# Changing a minibinder against HypA

The target is HypA from Pseudomonadota, a maturation factor that helps deliver nickel to hydrogenases. Its binding site consists of an N-terminal helix, a neighboring strand with an exposed edge, and adjoining loops.

Target sequence: MHELTIASSLIELASDHASRNGRGRVTGMHVRLGVMCGIARSLYFCFGPATRGTRCEGAKLHIEEVPLTIFCEHCAEARSPLSLSNLRCPDCGRPSRKVLSGREMELTHIELEDEPPQPAAQARQTLQ

The starting binder, 91 residues long: QRQQQQQMLRRLRRELRRLQRQARRQNTPRVQRQINMAQLAIRVNERLLRQGEFNMYVSYDPEVNREEEEETERGRRRRRLPFTYTIHMPQ

The two are predicted to dock like this:
């Protein structure tokens, strides 16, 4: 299932960054997702469960959907096709394979919140 | 494909070695951030390979913006860590 693998990879990246920057919790993850990916709803649904047991547990997923744009070589301009299934310049009608945006799947930043010192923070150790 | 994933791993490992050499000559916060990003991308790709997830691989963008900090009402520091990792699932 692609969305679970995507979520797990995003969470691993975020968790590892958090661990390299102290003991903070990940409170937010920001993803740019091109409209051609078509997985935003599925990613929202599987994200929460996928974070359990990680530094990302309880984090909010923020998805920025990125619209489809192409470069029309005939017009020499960026254009917004009328549909996701029609990669043609809406002005001249010529097809374009040069997609400028709409295929992104990027983890762009995370939000960390450092925990105040807590004497009861002896979490169960699973390693070793 | 498994070949694309392994090609990305080879590219990332080569880039990491280059960055580590650069750091020995002159280590800067920018170079260190790029080393960290390369190491994490490699780790994720290695896990995907071990798990048999061959249709997917991860790259990073070496351009990293500065960290932003805010304090919460409870004295915690909230930070935004900008970075870009791209997940590739080509058809």
């Amino acid at each position: 299932m692609h969305e679970l693998t995507i979520a797990s990879s995003l969470i691993e990246l975020a968790s590892d960054h958090a661990s390299r920057n102290g003991r903070g919790r990940v409170t937010g993850m920001h993803v740019r997702l091109g409209v051609m990916c078509g997985i935003a709803r599925s990613l929202y649904f599987c994200f929460g469960p996928a974070t359990r047991g990680t530094r990302c547990e309880g984090a909010k997923l923020h998805i920025e959907e990125v619209p489809l744009t192409i470069f029309c070589e005939h017009c020499a301009e960026a254009r917004s096709p009328l549909s996701l299934s029609n990669l043609r310049c809406p002005d001249c009608g010529r097809p374009s394979r040069k997609v400028l945006s709409g295929r992104e799947m990027e983890l762009t930043h995370i939000e960390l919140e450092d925990e105040p010192p807590q004497p009861a923070a002896q979490a169960r150790q699973t390693l070793q | 494909q498994r070949q694309q994933q392994q090609q990305m791993l080879r590219r990332l490992r080569r880039e990491l070695r280059r960055l580590q050499r650069q750091a020995r000559r002159q280590n800067t916060p920018r170079v260190q951030r790029q080393i960290n990003m390369a190491q994490l991308a490699i780790r994720v790709n290695e896990r995907l390979l071990r798990q048999g997830e061959f249709n997917m691989y991860v790259s990073y963008d070496p351009e990293v913006n500065r960290e932003e900090e805010e304090e919460t009402e409870r004295g915690r520091r909230r930070r935004r860590l900008p970075f870009t990792y791209t997940i590739h699932m080509p058809q």

The binder lays its second helix against the target's helix and pairs its third and fourth strands with the target's strand. All structures and effects described here come from a structural model, and although plausible, they have not been checked by experiment. Each mutant is made from the incumbent, the best design so far, and compared with it.

## Lysine in place of Glu53

What does reversing the charge of binder loop residue Glu53 do? The prediction stays about level. Glutamate and lysine both rest against the target's uncharged Thr5, a contact that seems indifferent to charge.

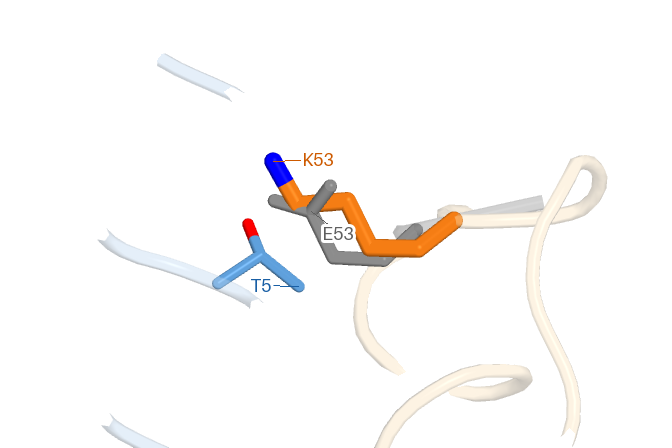
Lysine (new, orange) replaces Glu53 (old, gray) beside the target's Thr5 (blue). In every panel, a dashed line is a polar contact in that particular model; a bond that most other predictions lack is treated as absent in the text.

## Threonine in place of Ile87

How does threonine fare at position 87, in the binder's fourth strand? It comes out far behind in the prediction. Ile87 contacts the target's Leu10 and Met105 and shares a backbone hydrogen bond with Met105. The mutant cannot be placed reliably on the target. Threonine keeps the branched shape but is smaller and polar, which probably suits this hydrophobic patch poorly.

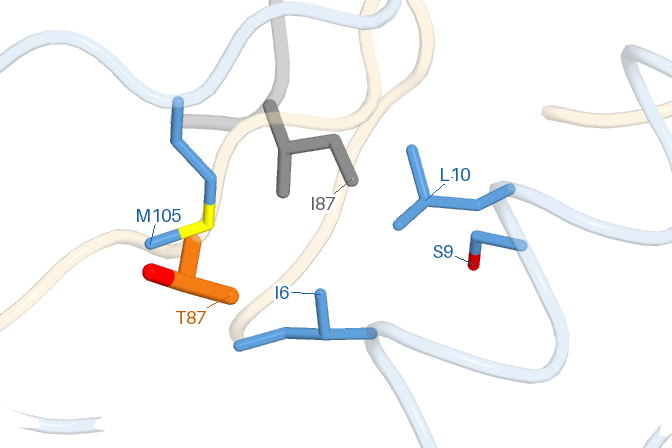
Threonine in place of Ile87, overlaid on the incumbent's pose, with target Ile6, Ser9, Leu10 and Met105.

## Methionine in place of Leu40, lysine in place of Arg79

What follows from these changes in the binder's second helix and third strand? Together they are computed to be about neutral. Leu40 touches target Asp16, His17 and Arg20, whereas methionine touches Leu13 and Asp16. Lysine keeps the backbone hydrogen bond to target Leu112 but loses arginine's other contacts, including a hydrogen bond to Asn21 and a salt bridge to Asp114. Those contacts may be dispensable, or the changes may offset each other.

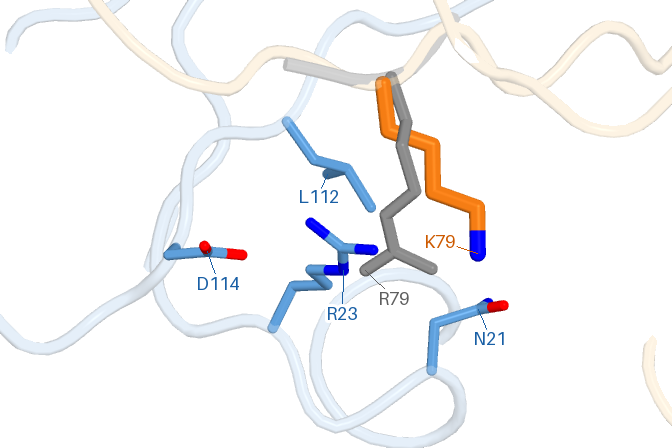
Lysine in place of Arg79, with target Asn21, Arg23, Leu112 and Asp114.

## Leucine in place of Met89

Does leucine at this binder loop position make a difference? Hardly any is predicted. Methionine reaches target His2, Ile6 and Met105, while leucine reaches only Met105, suggesting that the extra reach adds little.

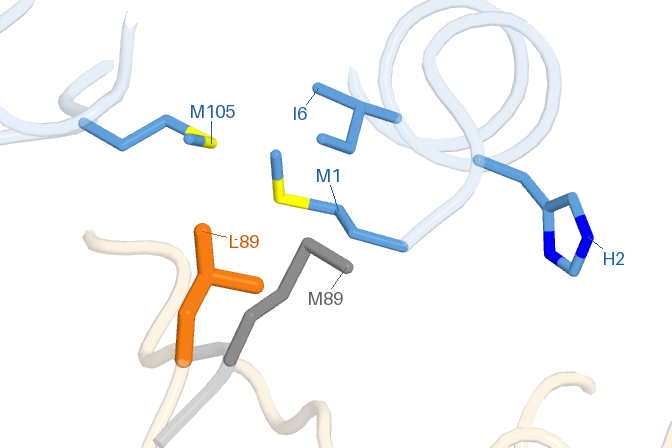
Leucine in place of Met89, with target Met1, His2, Ile6 and Met105.

## Leucine in place of Arg47

What happens when Arg47, on the binder's second helix, becomes leucine? The predicted effect is strongly negative. Arginine hydrogen-bonds to target Ser9 and forms a salt bridge with Glu12. Leucine can do neither, which may be why the mutant has no dependable docked arrangement.

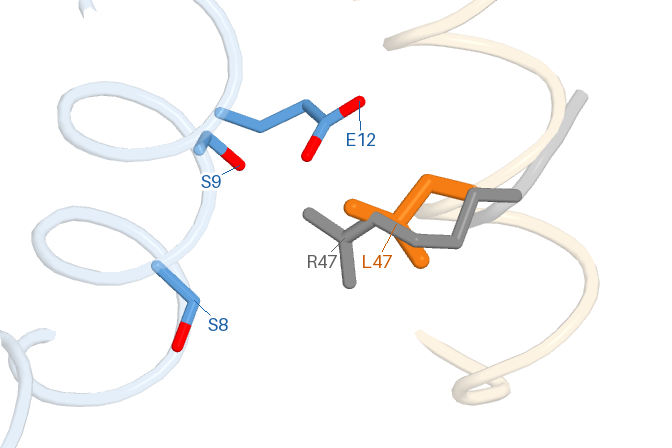
Leucine in place of Arg47, with target Ser8, Ser9 and Glu12.

## Valine in place of Ser59, phenylalanine in place of Leu81

How do these two binder strand changes fare together? They are computed to be highly unfavorable. Position 59 has no consistent target contact before or after. Leu81 nestles against target Asn21, Ile110 and Leu112; phenylalanine keeps the backbone bond to Ile110 but no longer packs against it. Binder Arg47 also loses its bond to target Ser9. The ring may fit badly, though an effect of valine on the fold cannot be excluded.

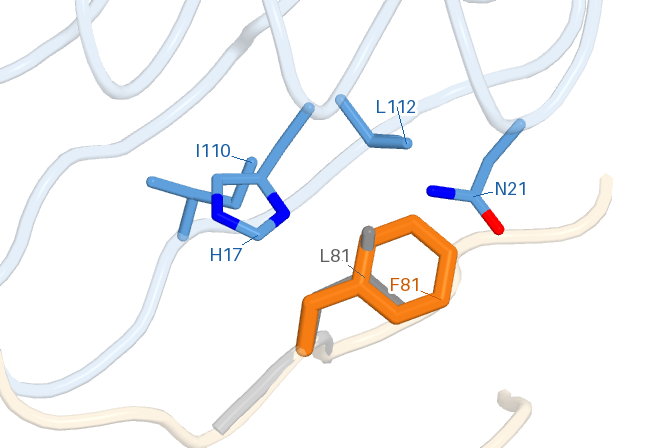
Phenylalanine in place of Leu81, with target His17, Asn21, Ile110 and Leu112.

## Tryptophan in place of Phe83

What does a larger ring do at binder loop position 83? The mutant falls far behind in the prediction. Phenylalanine sits among target His17, Leu107, His109 and Ile110, with a backbone hydrogen bond to Thr108. Tryptophan retains only His17 and Ile110, and binder Tyr85 loses its hydrogen bond to His17. The added bulk probably pushes the loop off the target's strand.

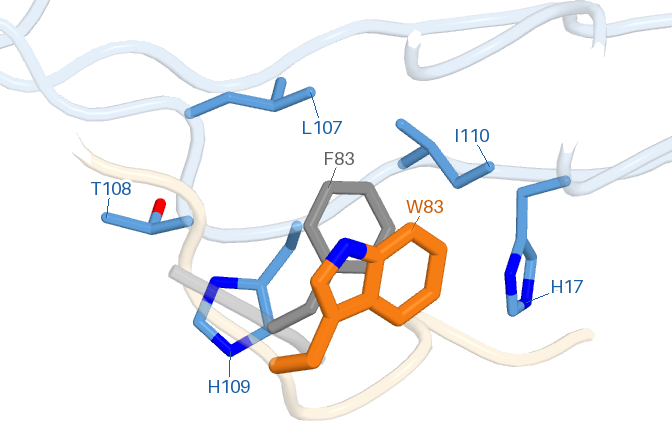
Tryptophan in place of Phe83, with target His17 and Leu107 through Ile110.

## Asparagine in place of Leu81

How does a polar side chain of similar size serve at binder position 81? Its predicted effect is negative. Asparagine keeps the backbone bond to target Ile110 and gains a hydrogen bond to His17, but gives up leucine's packing against Asn21, Ile110 and Leu112. The new bond apparently does not repay the lost nonpolar contact.

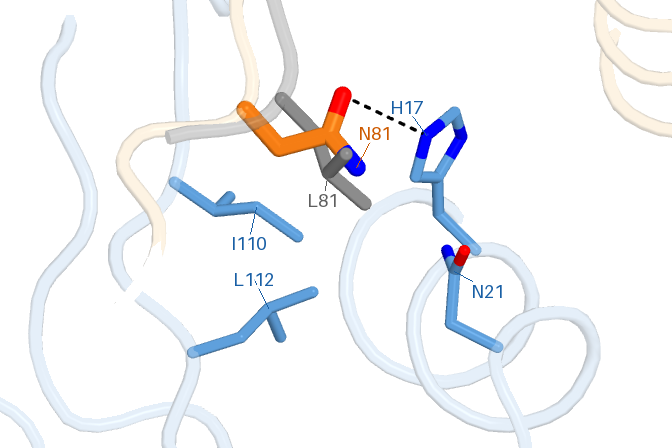
Asparagine in place of Leu81, with target His17, Asn21, Ile110 and Leu112.

## Glutamate in place of Tyr85

What comes of glutamate at position 85, in the binder's fourth strand? It is computed to be very unfavorable. Tyrosine lies against target Leu13 and His17, hydrogen-bonds to His17, and pairs its backbone with Leu107. No trustworthy placement emerges for the mutant, plausibly because a charge replaces a ring in largely nonpolar surroundings.

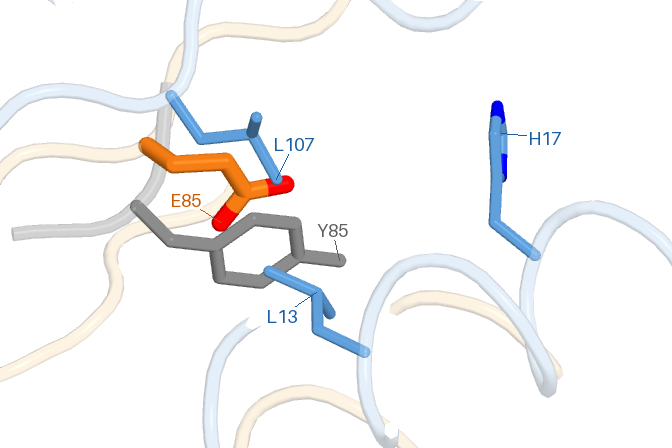
Glutamate in place of Tyr85, with target Leu13, His17 and Leu107.

## Methionine in place of Leu81

And methionine at binder position 81? It roughly ties with the incumbent in the prediction. It keeps the packing against target Asn21 and Leu112, but with Ile110 it retains only the backbone bond. Phenylalanine makes the same contacts, so these alone do not explain the different outcomes; methionine's flexibility may matter.

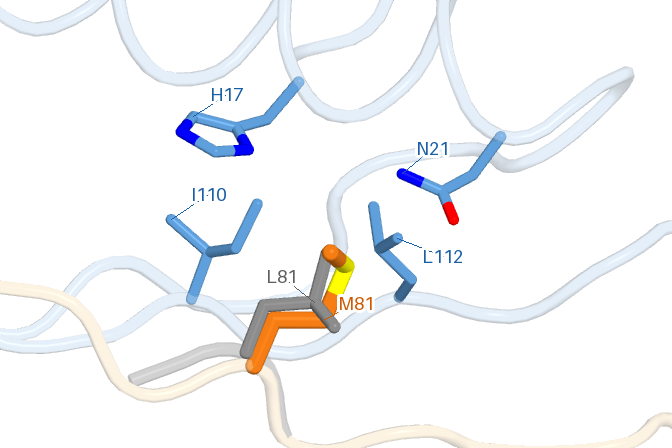
Methionine in place of Leu81, with target His17, Asn21, Ile110 and Leu112.

## Phenylalanine in place of Tyr85

What if binder Tyr85 loses just its hydroxyl? The computed outcome is essentially unchanged. Phenylalanine loses the contacts with target His17 but keeps Leu13 and the backbone bond to Leu107, while binder Val58 and Leu81 pick up contacts with Leu13 and His17, respectively. Set beside glutamate, this suggests that the ring matters more than the hydroxyl.

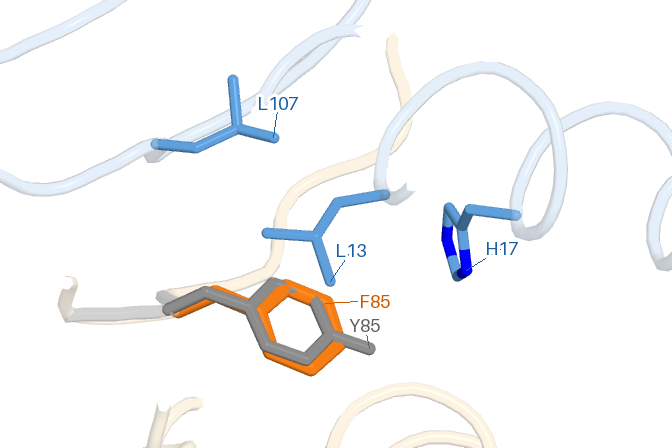
Phenylalanine in place of Tyr85, with target Leu13, His17 and Leu107.

## Lysine in place of Arg77

How does lysine compare with Arg77 in the binder's third strand? The two come out about even in the prediction. The backbone hydrogen bond to target Asp114 survives and the salt bridge to it disappears, so this peripheral charge pair seems to contribute little.

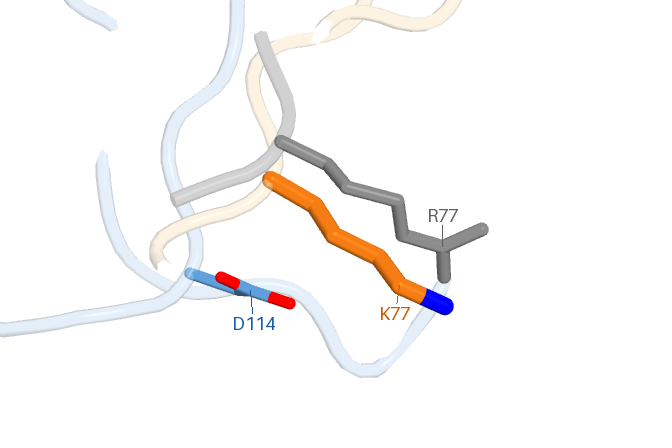
Lysine in place of Arg77, with target Asp114.

## Valine in place of Arg79

What does valine do two residues along the same strand? The predicted effect is positive, and this mutant replaces the starting design as incumbent. Valine keeps only the backbone bond to target Leu112, shedding arginine's contacts with Asn21 and Asp114. The contacts do not explain the gain. Valine's preference for strands may steady the pairing edge.

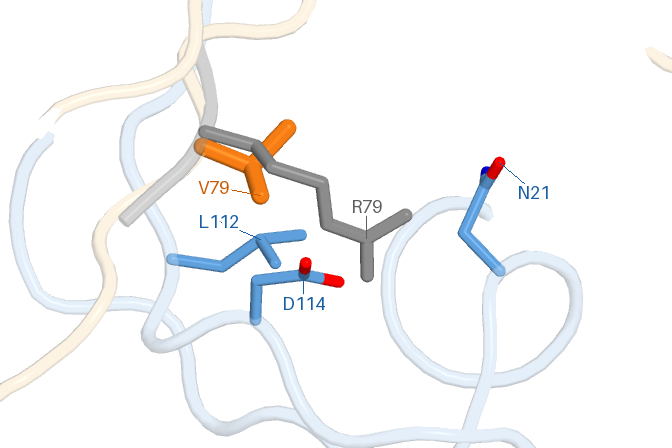
Valine in place of Arg79, with target Asn21, Leu112 and Asp114.

## Tryptophan in place of Val79, glutamine in place of Tyr85

How does the new incumbent take these two strand changes? The mutant lands far behind in the prediction. Its position on the target is uncertain, whereas the incumbent's Val79 pairs with target Leu112 and its Tyr85 contacts Leu13, His17 and Leu107. Losing the ring at 85 echoes the glutamate result, but tryptophan may share the blame.

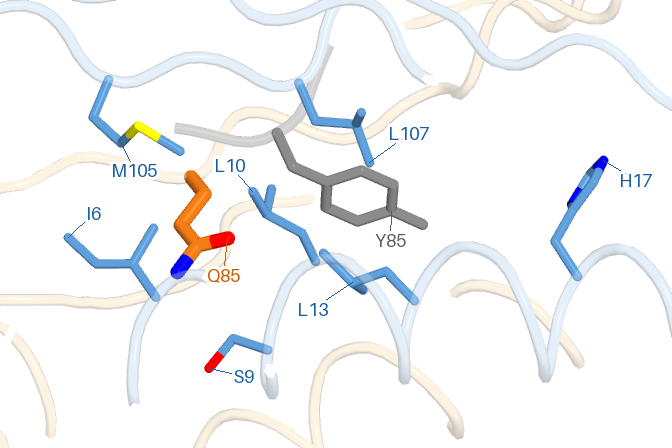
Glutamine in place of Tyr85, with target residues including Leu13, His17 and Leu107.

## Aspartate in place of Asn36

What does a negative charge do at position 36 of the binder's second helix? It is computed to be favorable, and Asp36 joins Val79 in the incumbent. Asparagine's hydrogen bond to target Arg20 becomes a salt bridge, with packing preserved. Aspartate has nearly the same shape, so charge attraction is the likely reason.

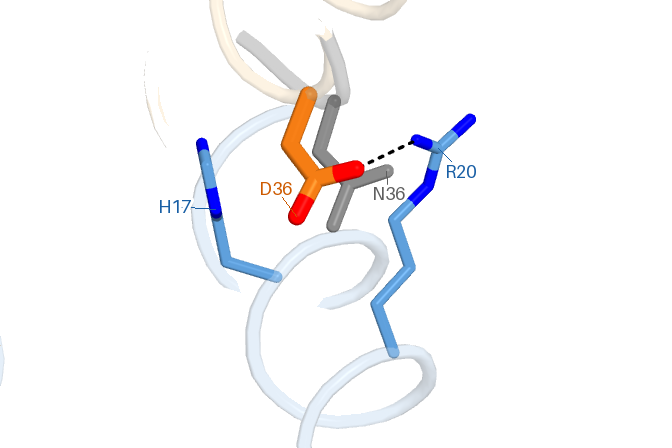
Aspartate in place of Asn36, with target His17 and Arg20.

## Glutamate in place of Gln39, isoleucine in place of Pro82

What results from changing the binder's second helix and third strand in this way? The mutant comes out ahead in the prediction, and both changes are kept. Glutamate turns glutamine's hydrogen bond with target Arg20 into another salt bridge. Proline only grazes target Thr108 and His109, whereas isoleucine packs against His109 and generally suits a strand better. Either change, or both, could be responsible.

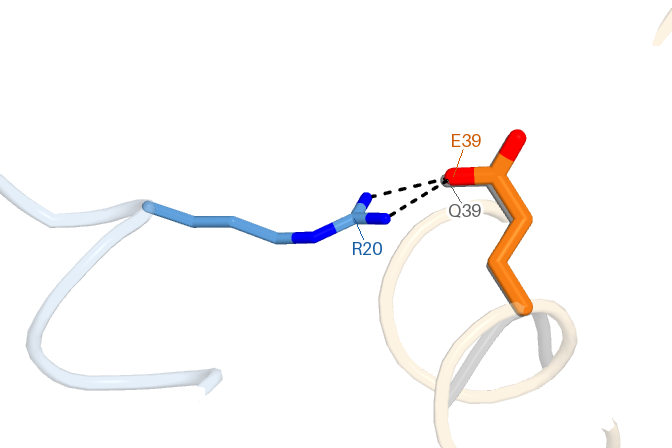
Glutamate in place of Gln39, with target Arg20.

## Serine in place of Val79

How does serine fare at binder position 79? The prediction barely moves, and valine stays. Both keep the backbone bond to target Leu112; valine by now leans on Arg23, and serine hydrogen-bonds to it instead. That bond may compensate for serine's weaker strand preference, or a short side chain may be enough here.

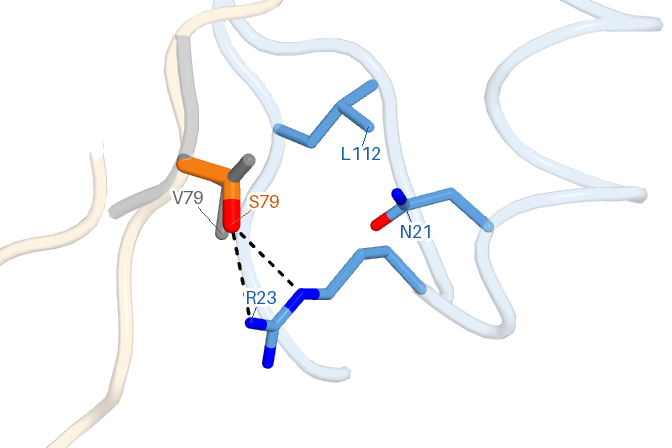
Serine in place of Val79, with target Asn21, Arg23 and Leu112.

## The design with Asp36, Glu39, Val79 and Ile82

The best design carries these four changes and comes out far ahead of the start in the prediction, with a confidently modelled interface.

Final sequence: QRQQQQQMLRRLRRELRRLQRQARRQNTPRVQRQIDMAELAIRVNERLLRQGEFNMYVSYDPEVNREEEEETERGRRRVRLIFTYTIHMPQ

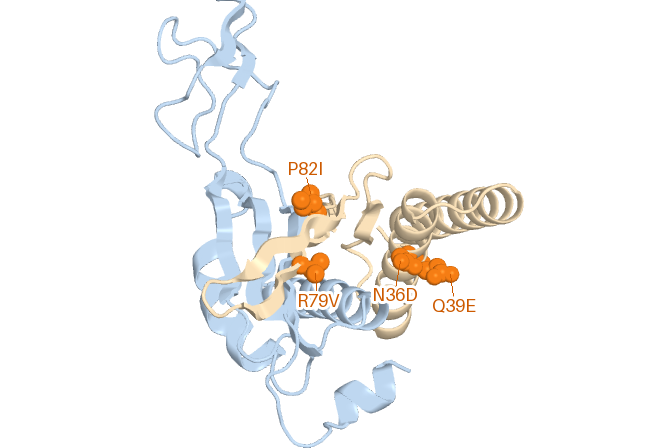
The final complex, with the target pale blue, the binder pale orange and the changed side chains as orange spheres.

## What HypA wants from a binder

Along the target's strand, the predictions favor backbone pairing from binder positions 79, 81, 83, 85 and 87, supported by well-fitted hydrophobic side chains: leucine or methionine at 81, phenylalanine at 83, tyrosine or phenylalanine at 85, and isoleucine at 87. A short residue, valine or serine, serves at 79.

Along the target's helix, they favor complementary charges: binder Arg47 facing target Glu12, and binder Asp36 facing target Arg20. Binder Glu39 also pairs with Arg20, though its predicted benefit is seen only together with Ile82.

Binder positions 53, 77 and 89 tolerate the changes tried. The predictions argue against polar replacements for the packing side chains at 81, 85 and 87, a larger ring at 83, and a nonpolar replacement for Arg47.